# Nanobody substitutions against a Shewanella antibiotic biosynthesis monooxygenase

The target is an antibiotic biosynthesis monooxygenase from an unclassified Shewanella.

Target sequence: MNKVTLTGYILVPEAELKAVIEALKVHSQLTKQEPGCLSFSVTQDASNPFKFYVSETFKNQQAFDHHQQRTSHSNWALVSKNVSRHYQFNSLIKD

Starting nanobody, numbered sequentially along the chain: QVQLQESGGGLVQAGGSLRLSCAASGNTSGLYEYGWYRQAPGKEREFVAAIYRSGSTSYADSVKGRFTISRDNAKNTVYLQMNSLKPEDTAVYYCASNRGTYWGQGTQVTVSS

Co-folded model of the target and the binder:
């Protein structure tokens, strides 16, 4: 299987924190319902309330790209337009 | 770390065509999507098109059937072929990558009647 992972964190502007937290709830629910989503985790940092760790795993590249297509037209895209993103995208590594 | 450079903008008459290019340089191995966005004077920036690693694409409804996004991986370059241009397509066009992590400087497209 050609799993795809994206890991890292986002930094959320202080003024937008409440809106981003609420939008993350819906975004996470929708992402976990996608047929090719194997895992999706967003966790607020214990010391920095504006930092959220992100971990996403999809069954293959097509599933990840479908997630990108859905997300680009979603409310999450609008609400998160000012977050800064710090990700590492990992293509498949053979076992 | 990644730089995006747009080119190919200009003045064109309605019904005409233009091809925009976006050359990516720097550490491009981690790029998983490219997109085109546009912003007309006094309006918010809007999505135009995207291309993903698998080669699948997305388009805004306003450009479907007229615009085509494509990619040349050997050149790290993404293209936007714009056909049947209308005055309402007039805008600064921006190339972006990885959910808006990287942006180009923009290129002006002006469609005259």
């Amino acid at each position: 299987m050609n799993k795809v992972t994206l890991t890292g964190y986002i930094l959320v502007p202080e003024a937008e924190l409440k809106a981003v937290i609420e939008a993350l709830k819906v975004h996470s629910q929708l992402t976990k319902q996608e047929p090719g989503c194997l895992s999706f985790s967003v966790t607020q940092d214990a010391s920095n309330p504006f930092k959220f760790y992100v971990s996403e795993t999809f069954k293959n590249q097509q599933a990840f790209d479908h997630h990108q297509q859905r997300t680009s037209h979603s409310n999450w895209a609008l609400v998160s337009k000012n977050v800064s993103r710090h990700y590492q995208f990992n293509s498949l590594i053979k076992d | 770390q990644v730089q995006l450079q747009e080119s190919g903008g200009g003045l064109v008459q309605a019904g005409g065509s233009l091809r925009l290019s976006c050359a990516a340089s720097g550490n491009t191995s981690g790029l998983y999507e490219y997109g085109w966005y546009r912003q007309a004077p006094g309006k918010e920036r809007e999505f135009v098109a995207a291309i993903y690693r698998s080669g699948s694409t997305s388009y805004a409804d306003s450009v479907k059937g007229r615009f085509t996004i494509s990619r040349d991986n050997a050149k790290n370059t993404v293209y936007l072929q714009m056909n049947s241009l209308k005055p309402e397509d007039t805008a600064v066009y921006y190339c972006a990558s990885n959910r808006g992590t990287y942006w180009g400087q923009g290129t002006q497209v002006t469609v005259s009647s």

All structures and binding effects described here are computed, and none has been measured.

## CDR1 and CDR2 along the target's helical face

Step 1 combines Y32L in CDR1 with S54H in CDR2 and ranks far lower than the starting design. Originally, the nanobody's Tyr32 rests against target Leu6, Phe64, Gln68 and Phe89, while its Ser54 hydrogen-bonds to target Asp65, partly through the backbone. The variant has no reliable pose, and either substitution could be responsible.

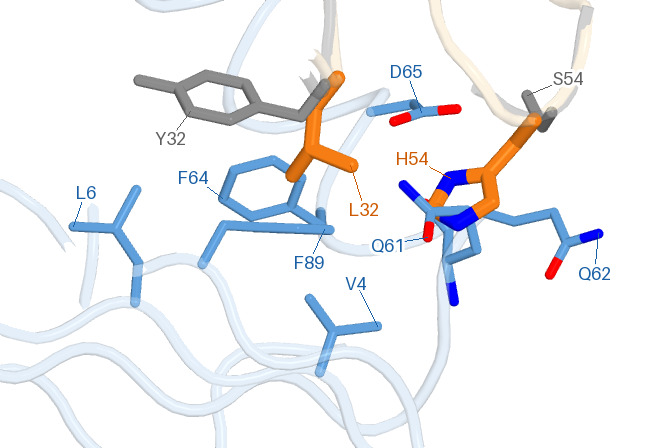
Y32L and S54H laid onto the starting pose near target Phe64, Asp65 and Phe89, with old side chains gray, new ones orange and target residues blue. Each close-up shows one of several predicted models, with close polar atoms joined by dashes; only those that persist from model to model count as bonds in the text.

Step 2 tries S54R alone, which is predicted to diminish binding sharply. Arginine might seem a natural partner for target Asp65, but no convincing complex emerges. Serine's short hydroxyl side chain probably lets the loop approach the carboxylate closely, an arrangement that neither arginine nor histidine would easily preserve.

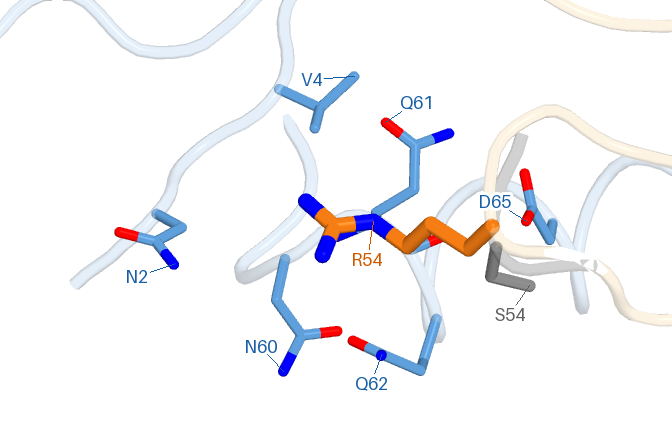
S54R laid onto the starting pose, near target Gln61, Gln62 and Asp65.

Step 3 makes Y52R in CDR2, and the variant ranks lower. The nanobody's Tyr52 lies across Asp65, Gln68 and Gln69 on a target helix. With arginine there, the binding mode becomes uncertain, suggesting that a flexible, charged chain is a poor replacement for a flat ring, even on this polar surface.

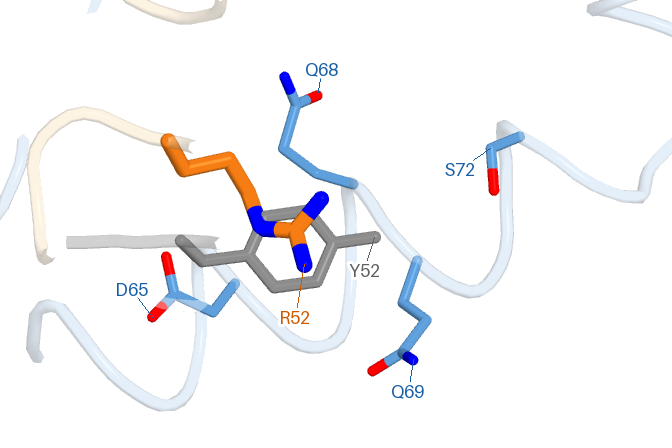
Y52R beside target Asp65, Gln68 and Gln69.

Step 4 pairs G30D in CDR1 with Y52D and is predicted to bind much more weakly. The nanobody's Gly30 only grazes target Phe89, whereas replacing Tyr52 removes a broad contact and could bring a negative charge near target Asp65. That makes position 52 the likelier cause, though the variant cannot be placed reliably enough to check.

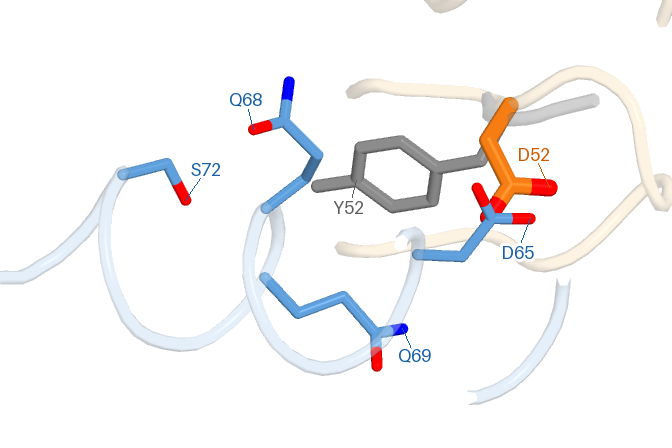
Y52D laid onto the starting pose, facing target Asp65, Gln68 and Gln69.

In step 5, G30D comes with Y52S, and this pair also ranks far lower, again without a trustworthy pose. Serine is neutral, so repulsion at position 52 cannot explain both results. Losing the ring would fit, but G30D appears in both variants and may contribute.

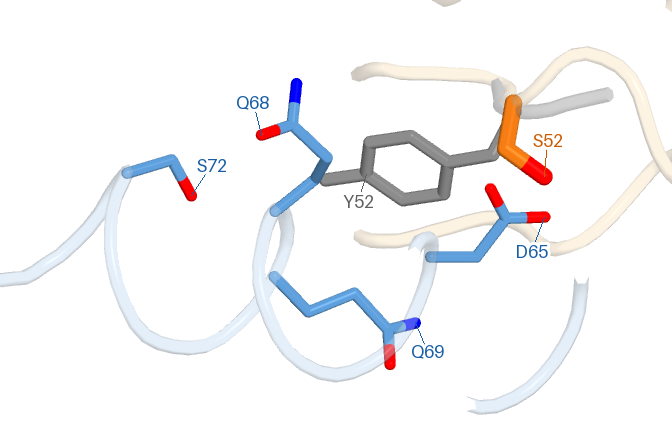
Y52S laid onto the starting pose, next to target Asp65, Gln68 and Gln69.

## The loops around target Glu56, Phe64 and Phe89

Step 6 introduces R99W in CDR3, for a large predicted loss of binding. The nanobody's Arg99 forms a salt bridge with target Glu56, and both touches and hydrogen-bonds to target Gln68. Tryptophan offers plenty of surface but no positive charge, which plausibly explains why the modelled complex no longer settles.

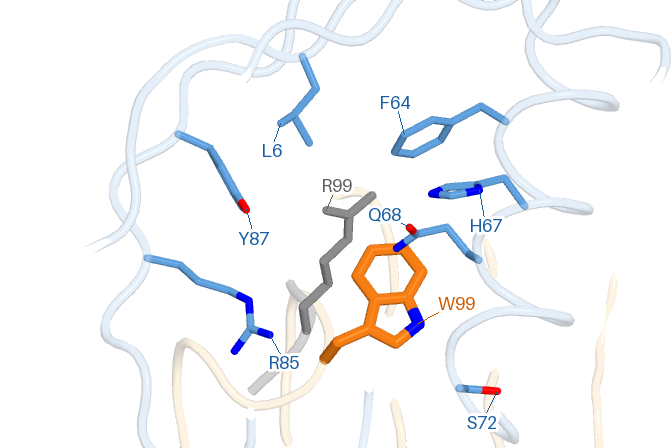
R99W laid onto the starting pose, among target Leu6, Phe64, Gln68 and Tyr87.

Step 7 combines Y32H with R53W in CDR2 and ranks lower. Histidine puts a smaller, more polar ring where Tyr32 meets the target's hydrophobic patch, and tryptophan replaces the flexible Arg53, which leans on target Gln61 and Phe89. Where the new rings would sit is unclear, and their effects cannot be separated.

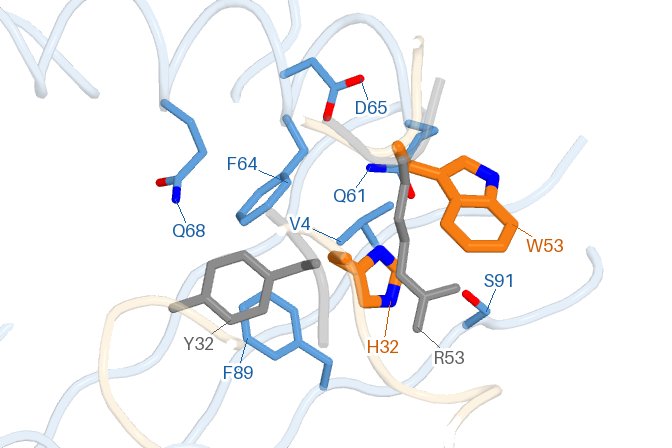
Y32H and R53W near target Gln61, Phe64, Gln68 and Phe89.

Step 8, R53K, ranks about level with the starting design. Lysine keeps the contacts with target Gln61 and Phe89, although the nanobody's Arg99 loses its hydrogen bond to target Gln68. Either long, basic side chain seems to serve at position 53. With nothing gained, the starting design remains the current lead.

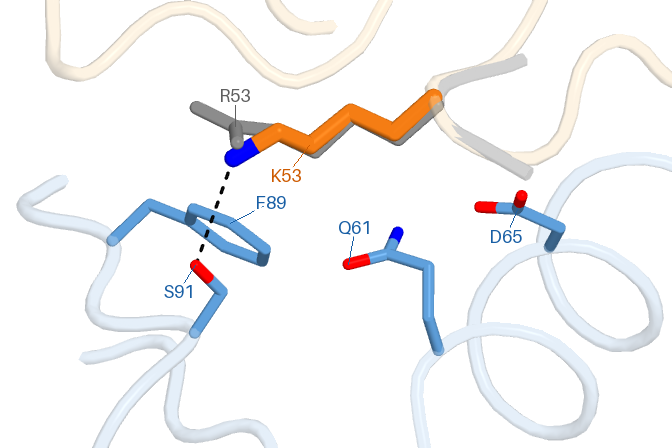
R53K beside target Gln61 and Phe89.

Step 9 makes Y32P, which is predicted to boost binding greatly. Proline still touches target Phe64 and Phe89 but gives up tyrosine's reach to Leu6 and Gln68. Meanwhile, the nanobody's Arg99 gains contact with target Leu6 and Tyr87, its Asn98 gains a hydrogen bond to the Tyr87 backbone, and its Arg53 leaves target Phe89.

A compact, nonpolar ring may make room for CDR3 while keeping the phenylalanines covered. Proline also restricts the backbone, which the leucine and histidine tried here in paired substitutions do not do. The Y32P variant becomes the current lead.

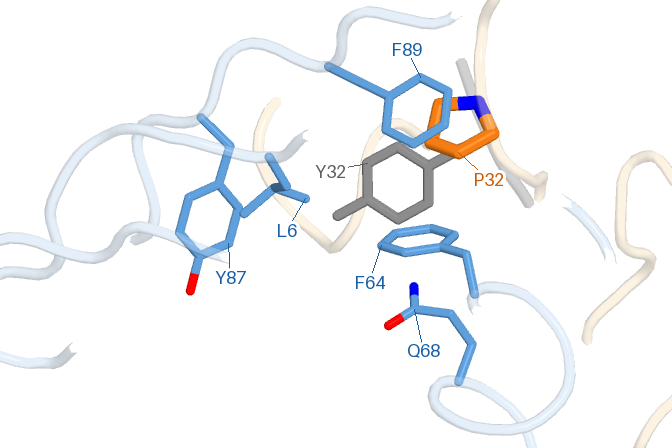
Y32P with target Leu6, Phe64, Tyr87 and Phe89.

Step 10 puts R99Y and T101S into CDR3 and ranks far below the current lead. Tyrosine cannot reproduce Arg99's salt bridge to target Glu56. The nanobody's Thr101 hydrogen-bonds to the backbone of target Tyr87, and serine differs from it by only a methyl group. The arginine is therefore the stronger suspect, but no dependable pose is available to confirm this.

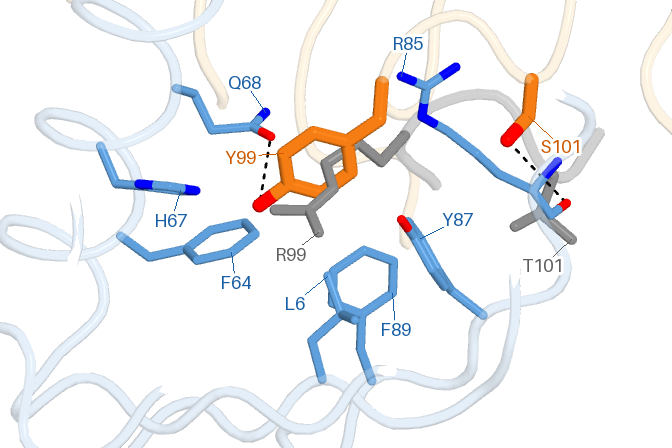
R99Y and T101S near target Leu6, Gln68, Arg85 and Tyr87.

Step 11, R53V with G100L in CDR3, is predicted to bind far more weakly. Valine is much shorter than the arginine that reaches target Gln61, and leucine adds hydrophobic bulk where Gly100 just brushes target Arg85. Both introduce nonpolar groups near polar partners, and either might account for the lack of a well-defined complex.

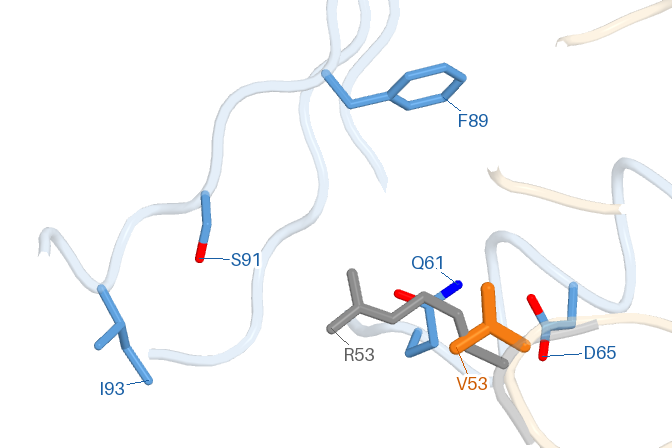
R53V near target Gln61, Asp65 and Phe89.

## The rim and center of the interface

Step 12 combines G30N with S58D in CDR2 and ranks higher. The nanobody's Ser58 only skims target Gln69, Ser72 and His73, while aspartate sits against Gln69 and His73 and hydrogen-bonds to the histidine. Asn30 extends glycine's light touch on target Phe89 to Asn90 and Ser91. Arg99 loses its close contact with target Gln68 but keeps the hydrogen bond.

A carboxylate is a good acceptor for histidine, so Asp58 offers the clearer explanation, although neither substitution is tested alone. Both enter the current lead.

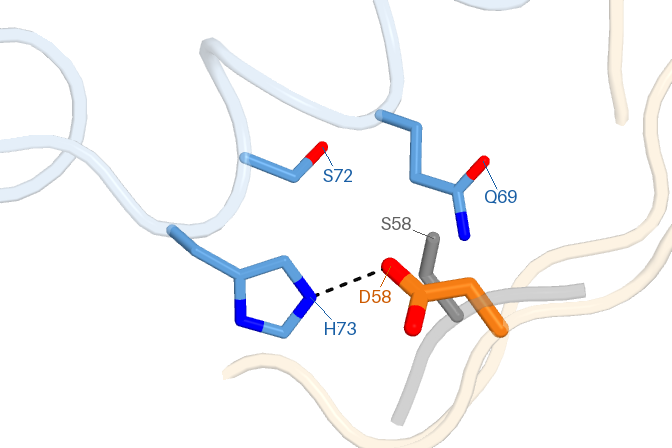
S58D facing target Gln69, Ser72 and His73.

Step 13 pairs P32H with R99Y and is predicted to diminish binding substantially. It removes the proline from target Phe64 and Phe89, along with the positive charge that pairs with target Glu56. The resulting pose is too uncertain to show which loss matters more.

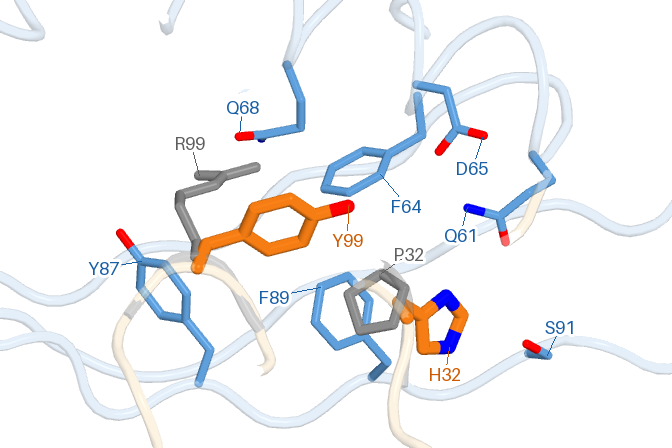
R99Y and P32H near target Phe64, Gln68, Tyr87 and Phe89.

Step 14, P32H with S54R, ranks far lower as well and yields no credible pose. Besides losing the proline, it replaces the serine that hydrogen-bonds to target Asp65. S54R alone causes a large predicted loss in the starting design, so this step says little about histidine itself.

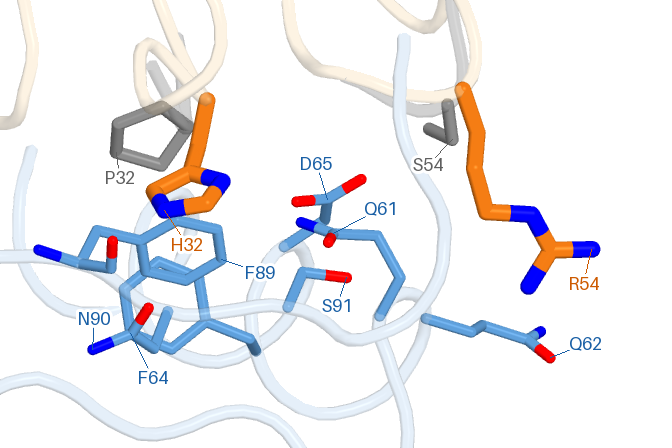
P32H and S54R laid onto the current lead's pose, near target Phe64, Asp65 and Phe89.

Step 15 isolates R99Y, and the variant is predicted to bind much more weakly. Arginine lies against target Leu6 and Tyr87 while bonding to Glu56 and Gln68; with tyrosine, the nanobody finds no clear placement. Together with R99W, this suggests that aromatic surface cannot replace arginine's reach and charge. R99Y could by itself account for steps 10 and 13.

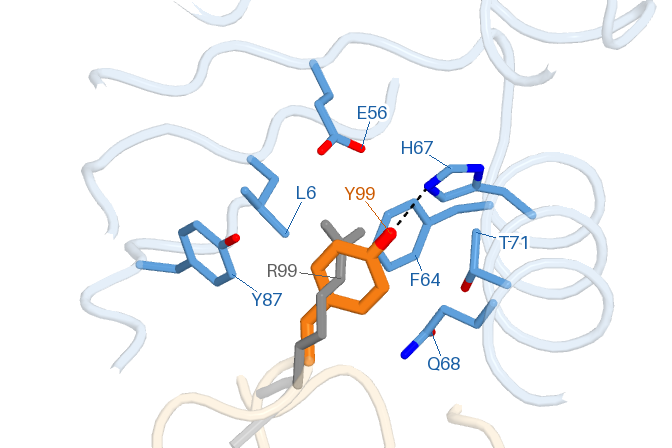
R99Y among target Leu6, Glu56, Gln68 and Tyr87.

## CDR2 and the Arg85 to Phe89 strand

Step 16 brings together S56T in CDR2 and G100Q, which are predicted to boost binding. The nanobody's Ser56 has no steady contact, and threonine only lightly touches target Gln69. Gln100 turns glycine's marginal contact with target Arg85 into a close one with a hydrogen bond.

An amide can accept a hydrogen bond from arginine, unlike the leucine of step 11. Gln100 thus looks like the main contributor, though the pairing leaves that unproven. Both substitutions join the current lead.

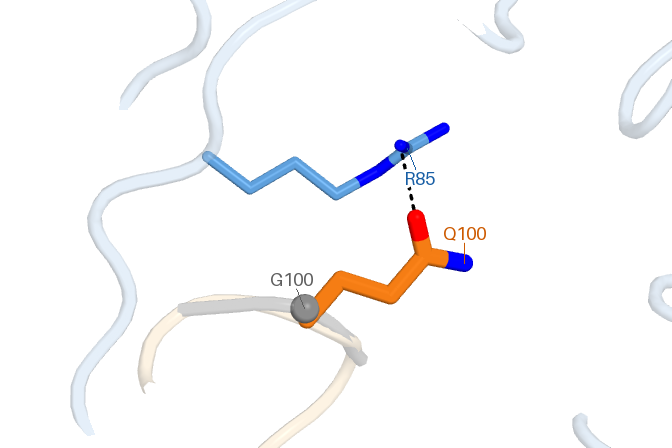
G100Q beside target Arg85.

Step 17 makes Y59F in CDR2, and the ranking is essentially unchanged. Either ring only grazes target His73, so the hydroxyl appears to add little to the interface. The current lead keeps Tyr59.

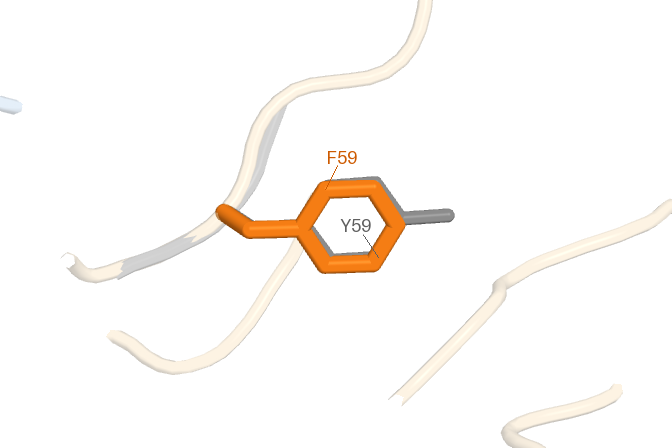
Y59F, with no target residue close enough to be drawn.

Step 18 tries N98W in CDR3 and ranks far lower. Tryptophan does make contact with target Leu6, Tyr87 and Phe89, and the nanobody's Arg99 regains close contact with target Gln68. However, Asn98's hydrogen bond to the Tyr87 backbone disappears, and Thr101 loses both its own bond to that backbone and its contact with target His86. The bulky ring probably displaces CDR3 from the strand, costing more than the added hydrophobic contact returns.

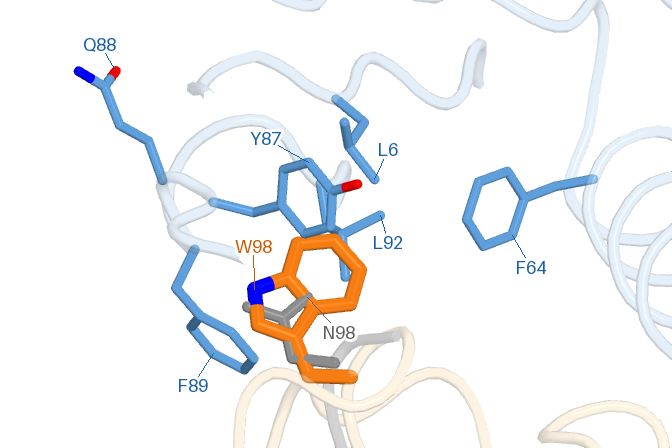
N98W near target Leu6, Tyr87 and Phe89.

Step 19, Y52F with T101E, is predicted to bind more weakly. Phenylalanine keeps tyrosine's contacts with target Asp65, Gln68 and Gln69. Glutamate keeps threonine's contact with target His86 and the bond to the Tyr87 backbone, and also reaches target Arg85, though without a salt bridge. The nanobody's Gln100 loses its hydrogen bond and close contact with that arginine. Glu101 may be crowding out its neighbor, but a cost from losing the tyrosine hydroxyl cannot be excluded.

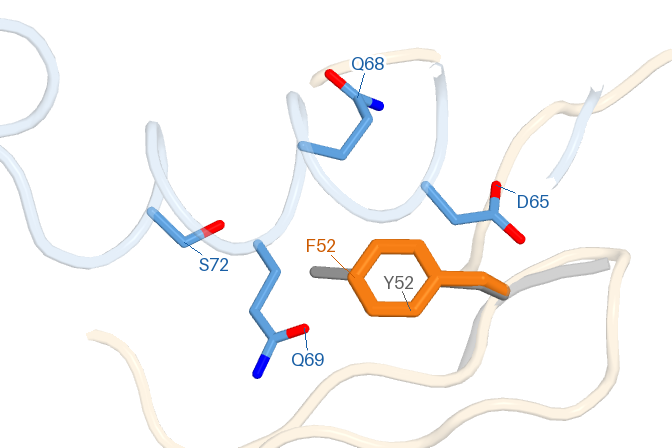
Y52F against target Asp65, Gln68 and Gln69.

## What this target wants from a binder

The best design overall comes from step 16 and carries G30N, Y32P, S56T, S58D and G100Q. It ranks far higher than the starting nanobody, and its interface is predicted with confidence.

Final sequence: QVQLQESGGGLVQAGGSLRLSCAASGNTSNLPEYGWYRQAPGKEREFVAAIYRSGTTDYADSVKGRFTISRDNAKNTVYLQMNSLKPEDTAVYYCASNRQTYWGQGTQVTVSS

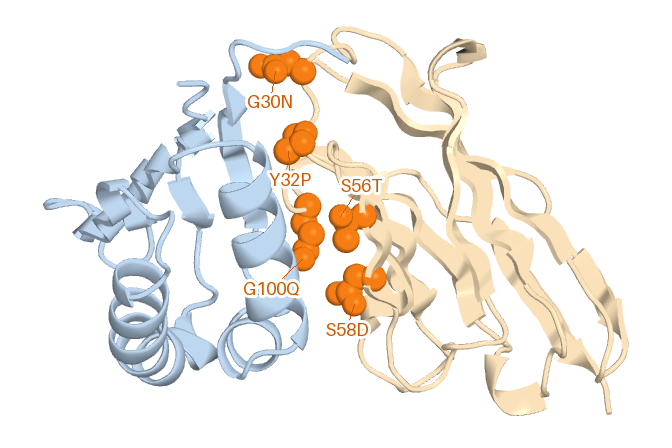
The whole final complex, with the target pale blue, the nanobody pale orange and side chains that differ from the start as orange spheres.

At the center, the predictions favor a compact proline at nanobody position 32 against target Phe64 and Phe89, with arginine at 99 lying along target Leu6 and Tyr87 and bonding to Glu56 and Gln68. Along the target's strand, they favor modest polar side chains: Asn98 and Thr101 for the Tyr87 backbone, and Gln100 for Arg85. In the final model, Asn30 also hydrogen-bonds to the backbone of target Phe89.

On the helical face, the predictions favor an aromatic ring at nanobody position 52, with tyrosine best supported, and a long basic residue at 53 beside target Gln61. They also favor a small serine at 54 for target Asp65 and aspartate at 58 for target His73. The final model shows the nanobody's Glu33 hydrogen-bonding to target Gln68 and its framework Glu44 forming a salt bridge with target Lys81, though neither position is varied.

The substitutions to avoid, by these predictions, are aromatics at 99, tryptophan at 98, bulky residues at 54 and removal of the ring at 52. Added bulk or an apparently complementary charge is a poor trade here when it disturbs an existing hydrogen bond or salt bridge.